The target is an iron-sulfur cluster biosynthesis protein from Pseudonocardiaceae: MLTVTDAAAEAINALSEAEGKGENGGLRFAVHAESEEGATLAVSVAAEPTDGDEVVTGNQGAQVFLDPQAALYLSDKVLDVQPDEQGQLNFAVVDQG

The starting antibody Fv, with heavy (HC) and light (LC) chains each numbered sequentially: VH: QVQLVESGGVVVQPGGSLRLSCAASGFTFSDFDMHWVRQAPGKGLEWVSLISPDGDSTHYSDSVKGRFTISRDNSKNSLYLQMNSLRTEDTALYYCAKIHNLLFPKKPNHAWGQGTLVTVSS VL: QSVLTQPPSASGTPGQRVTISCSGSSAIVVLFGVNWYQHLPGTAPKLLIYSDDKRASGVPDRFSGSKSGTSASLAISGLQSEDEADYYCAAEGLNNRYVFGGGTKLTVL

The two are predicted to dock like this:
């Protein structure tokens, strides 16, 4: 199962509010394309999960919505946030090891 | 062998319209996102537009949104860009591209055409 | 406003190691990895590096990529005259928007 850090949870809530998706919104990952060359994920800000999504809840009610294939691809990953030189928060997907 | 061949670039006046085409071969065209990318004289690469494999999802850069329409015909292995309300700043070499970021890459085979030149001038 | 920032130019002499940086200003840009392209005058762009650090097929091993946080880097060791080209980083942003860096013109002195 994808792990969401406390920093990422705060960033997700801030992003959901900035995008006008409300307090129940979240970051949604879905398989965008799959081929013999690999898989790509799409990320969007969504007001609610789509039928069949796995919902991962972080601190303070932060939500990540994963379609079934995205949930598989991200099952051993961590969603984190790091500041840049300007103090802006940047999401990252990293290994749990 | 993956091949992308663009056509349709010509000289056109500001306010005019033009349709670009791209013929694809050597891969399963319907499996992949397709992109248009342009390069204005003396400038860098600028992403223009994307269309999903089934054609149901399209995305545009802000500089062209509302004026350009991307489309595809998977039965003809063809990608299109309809350009309306053309401006002088749309002057560029337009590339058709099979490009994508892969989270779980197996063996990516990105491809670009050689480009078709669009000149918008009075 | 997903922007990938590259230095506009870089230079080196044959045999040197040169690095080209790419830094993102948008959190979403770094999630899907960074690609690097070489664009030689008169040719189509060519994929060098995908997924931050993986070399594309047929690319010499003197090309390497890395990423730390939101910053990515392309390194070219054993610099050769044919490496003189424009280099672009690229990544996918929110809602599948693709983003290129501004490009770095590499001059081999």
């Amino acid at each position: 199962m994808l792990t969401v850090t406390d920093a990422a949870a705060e960033a997700i809530n801030a992003l959901s509010e900035a995008e006008g998706k409300g307090e129940n919104g979240g970051l949604r990952f879905a398989v965008h394309a799959e081929s013999e060359e690999g898989a790509t994920l799409a990320v969007s800000v969504a007001a609610e999960p789509t039928d069949g999504d796995e919902v991962v809840t972080g601190n303070q009610g932060a939500q990540v919505f994963l379609d079934p294939q995205a949930a598989l691809y991200l099952s051993d990953k961590v969603l984190d946030v790091q500041p840049d030189e300007q103090g802006q928060l940047n999401f990252a997907v990293v290994d749990q090891g | 062998q993956v091949q992308l061949v663009e056509s349709g670039g010509v000289v056109v006046q500001p306010g005019g319209s033009l349709r670009l085409s791209c013929a694809a071969s050597g891969f399963t065209f319907s499996d992949f996102d397709m992109h248009w990318v342009r390069q204005a004289p003396g400038k860098g690469l600028e992403w223009v537009s994307l269309i999903s494999p089934d054609g149901d999802s399209t995305h545009y850069s802000d500089s062209v949104k509302g004026r350009f329409t991307i489309s595809r015909d998977n039965s003809k292995n063809s990608l299109y860009l309809q350009m309306n309300s053309l401006r002088t700043e749309d002057t560029a070499l337009y590339y058709c591209a099979k490009i994508h970021n892969l989270l779980f890459p197996k063996k990516p085979n990105h491809a670009w055409g050689q480009g078709t030149l669009v000149t918008v001038s009075s | 406003q997903s922007v990938l920032t590259q230095p506009p130019s870089a230079s080196g002499t044959p045999g040197q190691r040169v690095t080209i940086s790419c830094s993102g200003s948008s959190a979403i840009v770094v999630l899907f990895g960074v690609n690097w392209y070489q664009h030689l005058p008169g040719t189509a762009p060519k994929l060098l590096i995908y997924s931050d650090d993986k070399r594309a097929s047929g690319v010499p091993d003197r090309f390497s990529g890395s990423k730390s946080g939101t910053s990515a880097s392309l390194a070219i060791s054993g610099l050769q005259s044919e490496d003189e080209a424009d280099y672009y980083c690229a990544a996918e942003g929110l809602n599948n928007r693709y983003v290129f860096g501004g490009g770095t013109k590499l001059t081999v002195l």

All structures and binding effects here are computed predictions, so experiments might show something different.

Imagine changing only LC serine 26 to threonine. How would affinity compare? It is predicted to be comparable, so the starting design remains the incumbent, our best so far. Serine grazes target Asn90, while threonine forms a backbone hydrogen bond with it, and LC Ile28 gains contact with target Leu27. Apparently these additions are worth little.

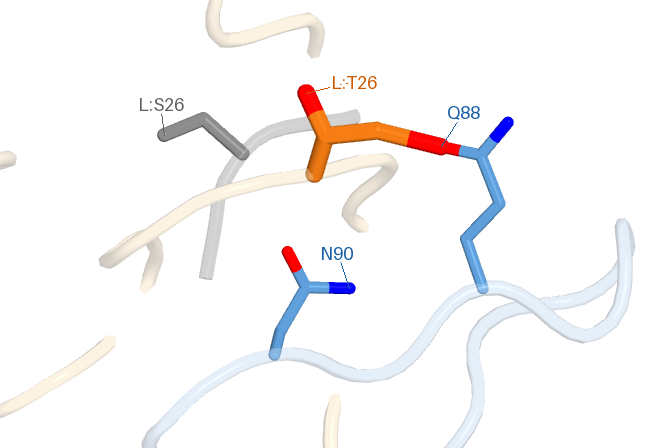
LC serine 26 (gray) to threonine (orange), with target Gln88 and Asn90 in blue. In every panel, a dashed line is a polar contact in that particular model; some don't hold up in repeat predictions, and the text doesn't count them.

What's the likely effect of LC serine 26 to glycine with LC leucine 94 to isoleucine? No real change is predicted. Glycine only brushes the target, and isoleucine rests against target Val43 and Ser44 as leucine does, consistent with their similar size and hydrophobicity.

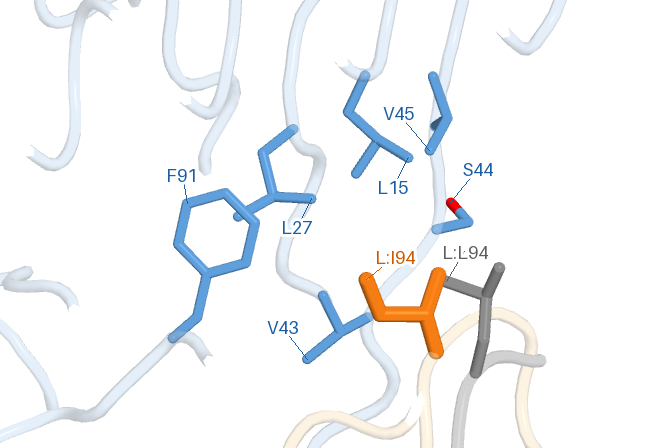
LC leucine 94 to isoleucine, near target Val43, Ser44 and Val45.

What does HC lysine 106 to asparagine do to binding? It leaves predicted binding about unchanged. Asparagine trades packing against target Glu36 and Gly38 for a hydrogen bond to the Glu36 backbone. The main-chain bond to target Glu37 survives, and the positive charge seems dispensable.

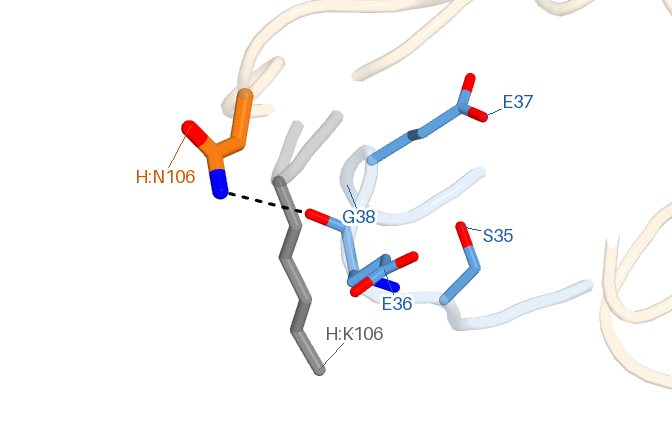
HC lysine 106 to asparagine, beside target Glu36, Glu37 and Gly38.

Is HC lysine 98 to threonine with HC asparagine 101 to tyrosine a downgrade, an upgrade or neither? A predicted downgrade. In the incumbent, Lys98 forms a salt bridge with target Glu37, and Asn101 skims target Ala39 and Thr40. Threonine cannot supply that charge, a plausible cost, but the variant cannot be placed reliably and either replacement could be responsible.

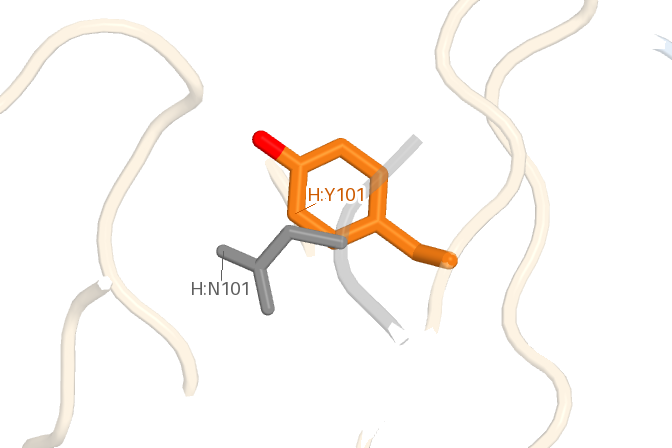
HC asparagine 101 to tyrosine, with no target residue close enough to draw.

Does HC asparagine 109 to arginine with LC asparagine 96 to leucine gain binding, lose it or hold level? It gains greatly in the prediction and becomes the incumbent. The contacts hardly explain why: HC 109 keeps its backbone hydrogen bond to target Glu37, LC 96 still lies against target His32 and Ala42, and HC Lys106 loses contact with target Glu36. Leucine may be easier to bury, and arginine may suit the acidic loop, but we cannot separate their contributions.

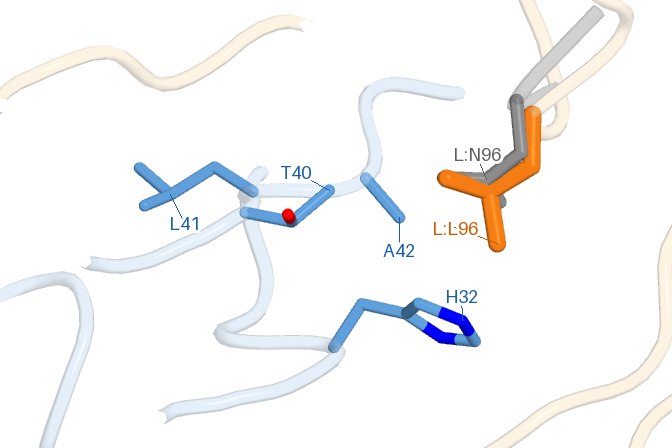
LC asparagine 96 to leucine, near target His32 and Ala42.

Suppose we change HC phenylalanine 32 to leucine and LC asparagine 95 to arginine. How would affinity compare? It is predicted to be far lower. Leucine scarcely reaches target Ser35 and Glu37, where the ring packs. Arginine keeps the main-chain bond to target Val43 and adds a salt bridge to target Glu19, while LC Leu94 loses target Ser44. The lost packing may outweigh the new charge pair.

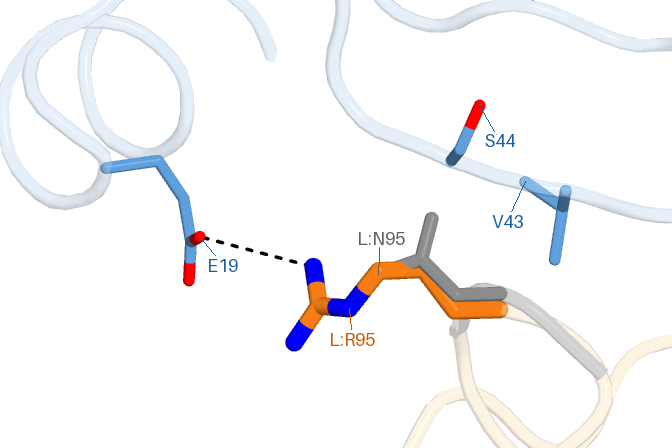
LC asparagine 95 to arginine, with target Glu19, Val43 and Ser44.

What should we expect from HC proline 108 to arginine with LC glutamate 92 to arginine? A large predicted loss. The proline lightly touches target Glu37, and the glutamate skirts the target strand from Thr40 to Val43. Bulky, charged arginines might disturb the binding loops, but there is no dependable model of this complex to tell us.

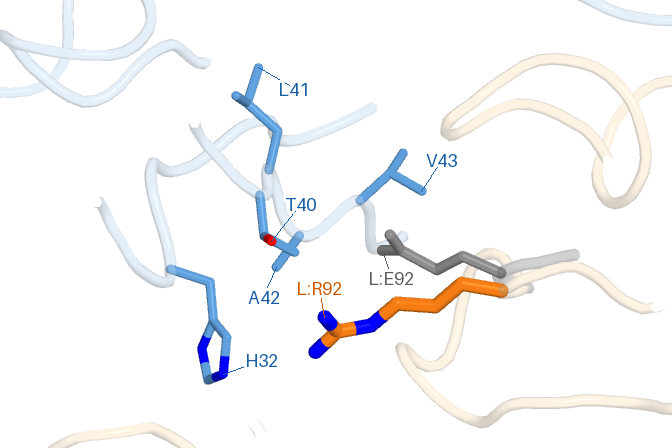
LC glutamate 92 to arginine, overlaid on the incumbent's pose, near target His32 and Thr40 to Val43.

What does HC serine 52 to arginine do? It severely impairs modelled binding. Serine hardly meets target His32, whereas arginine packs against it and hydrogen bonds to its side chain and backbone. Among other shifts, however, HC Pro53, LC Ile28 and LC Leu31 lose target Ala33, Phe91 and Phe29, respectively. Making room for arginine may unsettle hydrophobic packing elsewhere.

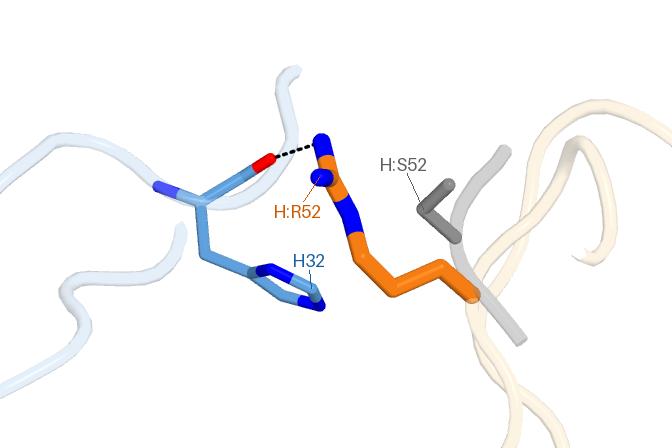
HC serine 52 to arginine, beside target His32.

Should HC phenylalanine 104 to tyrosine with LC phenylalanine 32 to histidine count as a step down, up or sideways? Down, by prediction. Tyrosine adds a hydrogen bond to the backbone of target Tyr73 but leaves target Lys77. The more polar histidine keeps target Leu41 while losing Phe29 and Val43, and LC Ile28 and Leu31 both come off target Phe91. This variant alone cannot assign the blame.

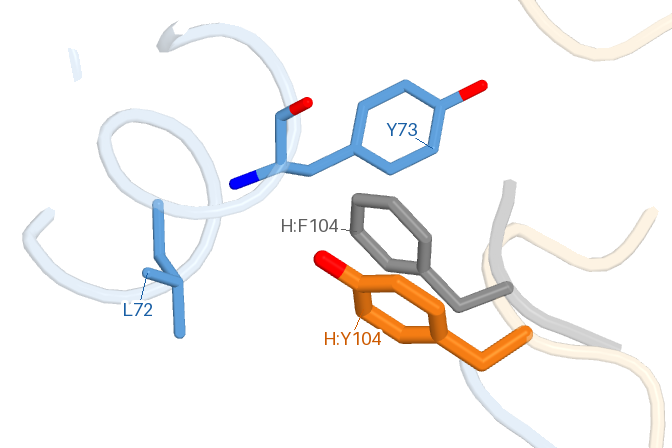
HC phenylalanine 104 to tyrosine, with the old binder overlaid on the new pose, near target Leu72 and Tyr73.

Is LC phenylalanine 32 to glycine with LC leucine 96 to phenylalanine a gain-of-binding variant? No, predicted binding falls sharply. The new ring at LC 96 meets target His32 and Ala42, as leucine does, but glycine gives up the packing against target Phe29, Leu41 and Val43. Uncovering that hydrophobic patch is a plausible cause, though extra bulk at 96 could also matter.

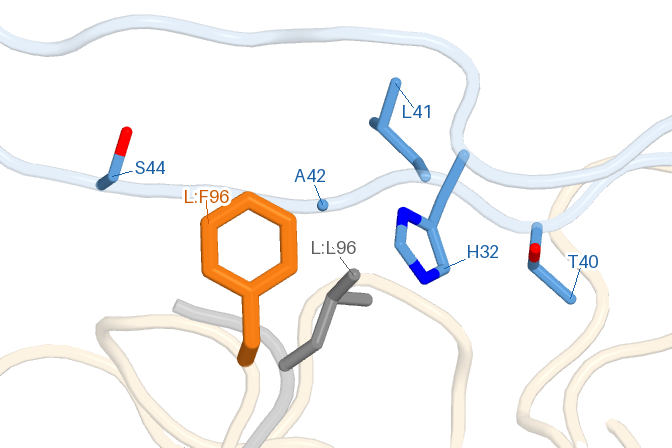
LC leucine 96 to phenylalanine, near target His32, Ala42 and Ser44.

Picture the incumbent with HC arginine 109 to lysine and LC serine 26 to arginine. Where would affinity stand? Roughly unchanged, in the prediction. Lysine preserves both the positive charge and the backbone hydrogen bond to target Glu37. LC 26 goes from no stable contact to merely brushing target Gln88 and Asn90, and again looks tolerant.

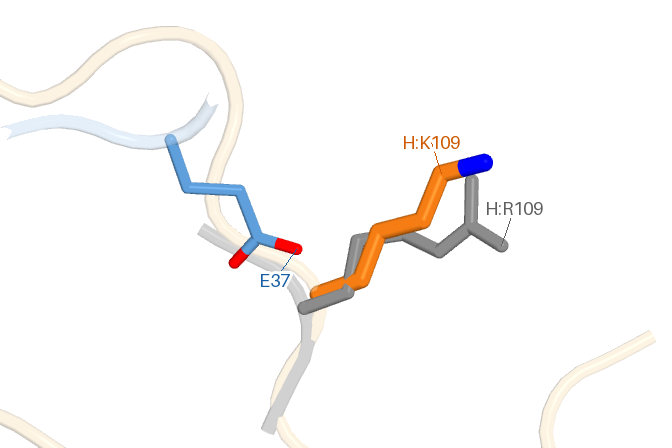
HC arginine 109 to lysine, beside target Glu37.

What's the likely effect of LC asparagine 95 to threonine? A predicted loss in binding. Both residues make the same main-chain hydrogen bond with target Val43, so the contacts offer no explanation. Perhaps asparagine better supports the shape of this loop.

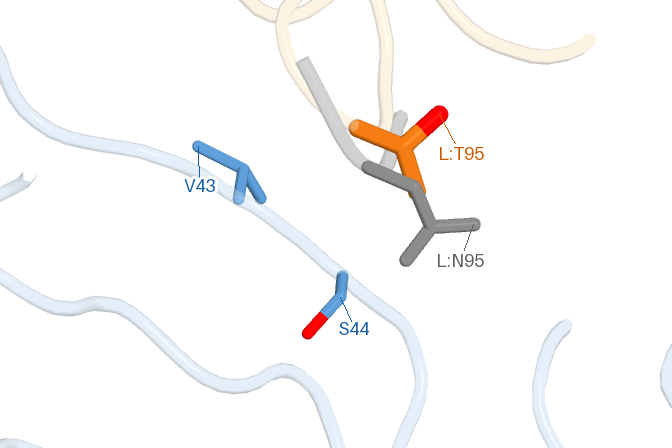
LC asparagine 95 to threonine, with target Val43 and Ser44.

What does HC phenylalanine 104 to tyrosine do by itself? It leaves computed binding about the same, so phenylalanine stays. The ring still lies against target Tyr73 and Lys77, and new hydrogen bonds to target Asp76, Lys77 and the Tyr73 backbone may only repay the cost of shedding water. This points to LC histidine 32 as the liability in the earlier pairing.

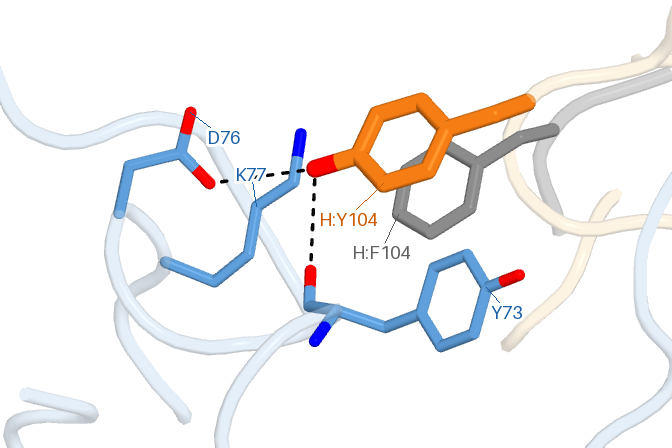
HC phenylalanine 104 to tyrosine, with target Tyr73, Asp76 and Lys77.

Should we consider HC asparagine 101 to isoleucine a downgrade? No, it is a predicted upgrade and becomes the incumbent. Asparagine grazes target Ala39 and Thr40, and isoleucine only Thr40, so direct contact does not account for the gain. The branched side chain may help organize its own loop.

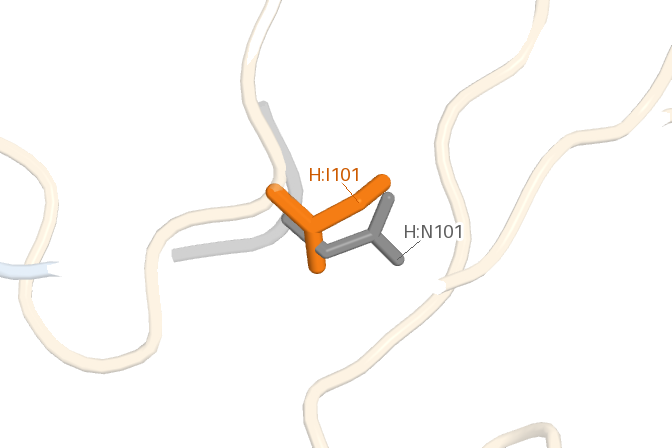
HC asparagine 101 to isoleucine, with no target residue near enough to show.

Does HC leucine 50 to isoleucine with LC phenylalanine 32 to lysine gain binding? No, it is predicted to lose heavily. HC 50 remains at the fringe of target His32. Lysine exchanges the ring's packing against target Phe29, Leu41, Ala42 and Val43 for a hydrogen bond to the Leu41 backbone. A charge probably suits this greasy surface poorly, although the replacement is not tested alone.

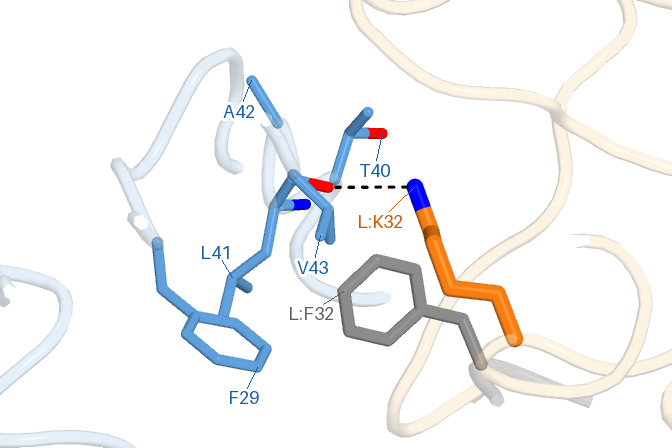
LC phenylalanine 32 to lysine, with target Phe29, Leu41, Ala42 and Val43.

Imagine HC histidine 100 to asparagine with HC proline 108 to alanine. How would affinity compare? It is predicted to be higher, and both replacements join the incumbent. Asparagine retains the hydrogen bond to target Glu37, which alanine, like proline, only grazes. The new packing lies elsewhere: HC Leu103, Phe104 and Lys107 reach target Val93, Leu74 and Glu36, respectively. Together the replacements may let the loop settle more snugly.

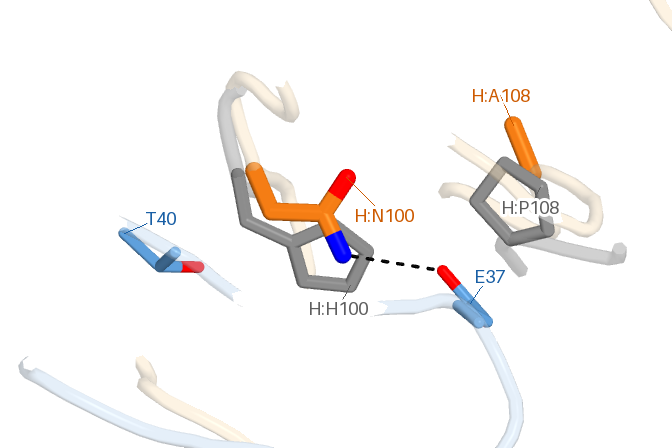
HC histidine 100 to asparagine and HC proline 108 to alanine, near target Glu37 and Thr40.

What should we expect from HC phenylalanine 104 to methionine with HC alanine 108 to glycine? A large loss in predicted binding. Methionine holds target Tyr73 but loses Leu74 and Lys77. Glycine still skims target Glu37, yet HC Asn100 loses its bond there, and HC Leu103 shifts from target Val93 to Ala39 and Leu41. The missing ring, a floppier loop, or both could be responsible.

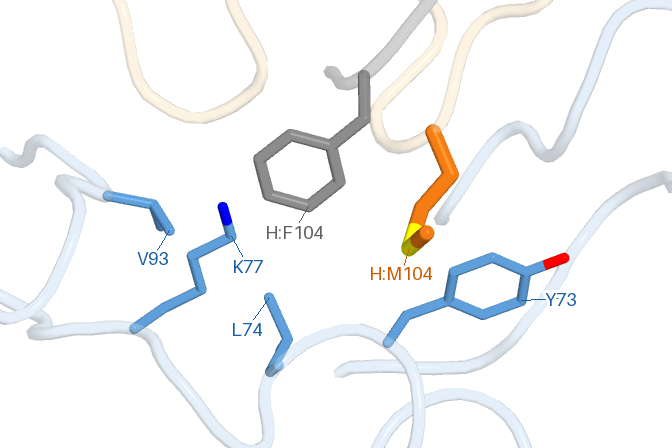
HC phenylalanine 104 to methionine, with target Tyr73, Leu74, Lys77 and Val93.

What does LC glutamate 92 to leucine do? It greatly impairs predicted binding. Glutamate lightly touches target Thr40 through Val43, and leucine only Thr40 and Leu41. HC Leu103 again moves from target Val93 to Ala39 and Leu41, while HC Phe104 loses target Leu74 and LC Ile28 loses target Val43. Glutamate may help position loops of both chains, which would also fit the arginine variant.

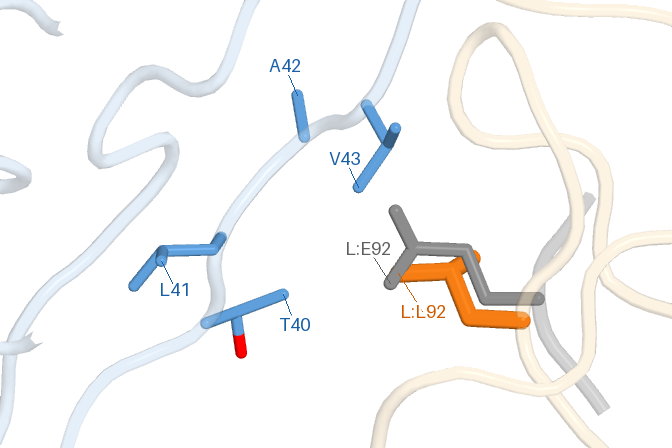
LC glutamate 92 to leucine, along target Thr40 to Val43.

The best design, predicted to bind far better than the start, carries HC Asn100, Ile101, Ala108 and Arg109 with LC Leu96: VH: QVQLVESGGVVVQPGGSLRLSCAASGFTFSDFDMHWVRQAPGKGLEWVSLISPDGDSTHYSDSVKGRFTISRDNSKNSLYLQMNSLRTEDTALYYCAKINILLFPKKARHAWGQGTLVTVSS VL: QSVLTQPPSASGTPGQRVTISCSGSSAIVVLFGVNWYQHLPGTAPKLLIYSDDKRASGVPDRFSGSKSGTSASLAISGLQSEDEADYYCAAEGLNLRYVFGGGTKLTVL

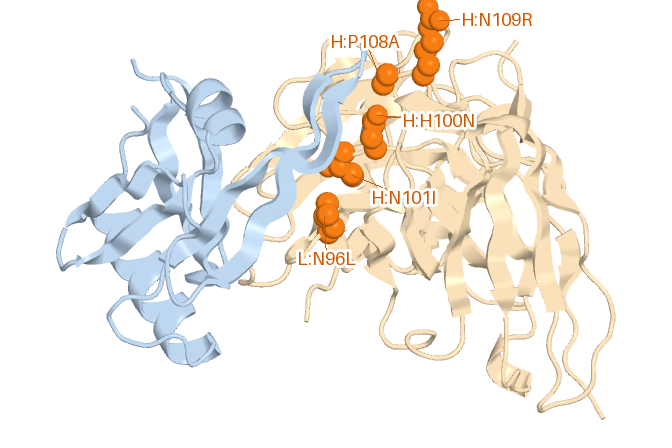
The final complex, with the target pale blue, the binder pale orange and side chains that differ from the start as orange spheres.

So what does this target want? The predictions favor hydrophobic cover for its strands around Phe29, Leu41, Val43 and Phe91, supplied by LC Ile28, Leu31, Phe32 and Leu94. They favor an aromatic ring, phenylalanine or tyrosine, at HC 104 against target Tyr73 and Lys77. Around target Glu37, they favor the charge of HC Lys98, a hydrogen bond from HC Asn100 and the ring of HC Phe32.

The predicted gains come from LC Leu96 paired with a positive residue at HC 109, from HC Ile101, and from HC Asn100 paired with Ala108. The predictions also favor keeping LC Glu92 and Asn95, and avoiding arginine at HC 52 and, judging from paired replacements, tiny or polar residues at LC 32. Above all, they discourage trading established packing for an extra hydrogen bond or salt bridge.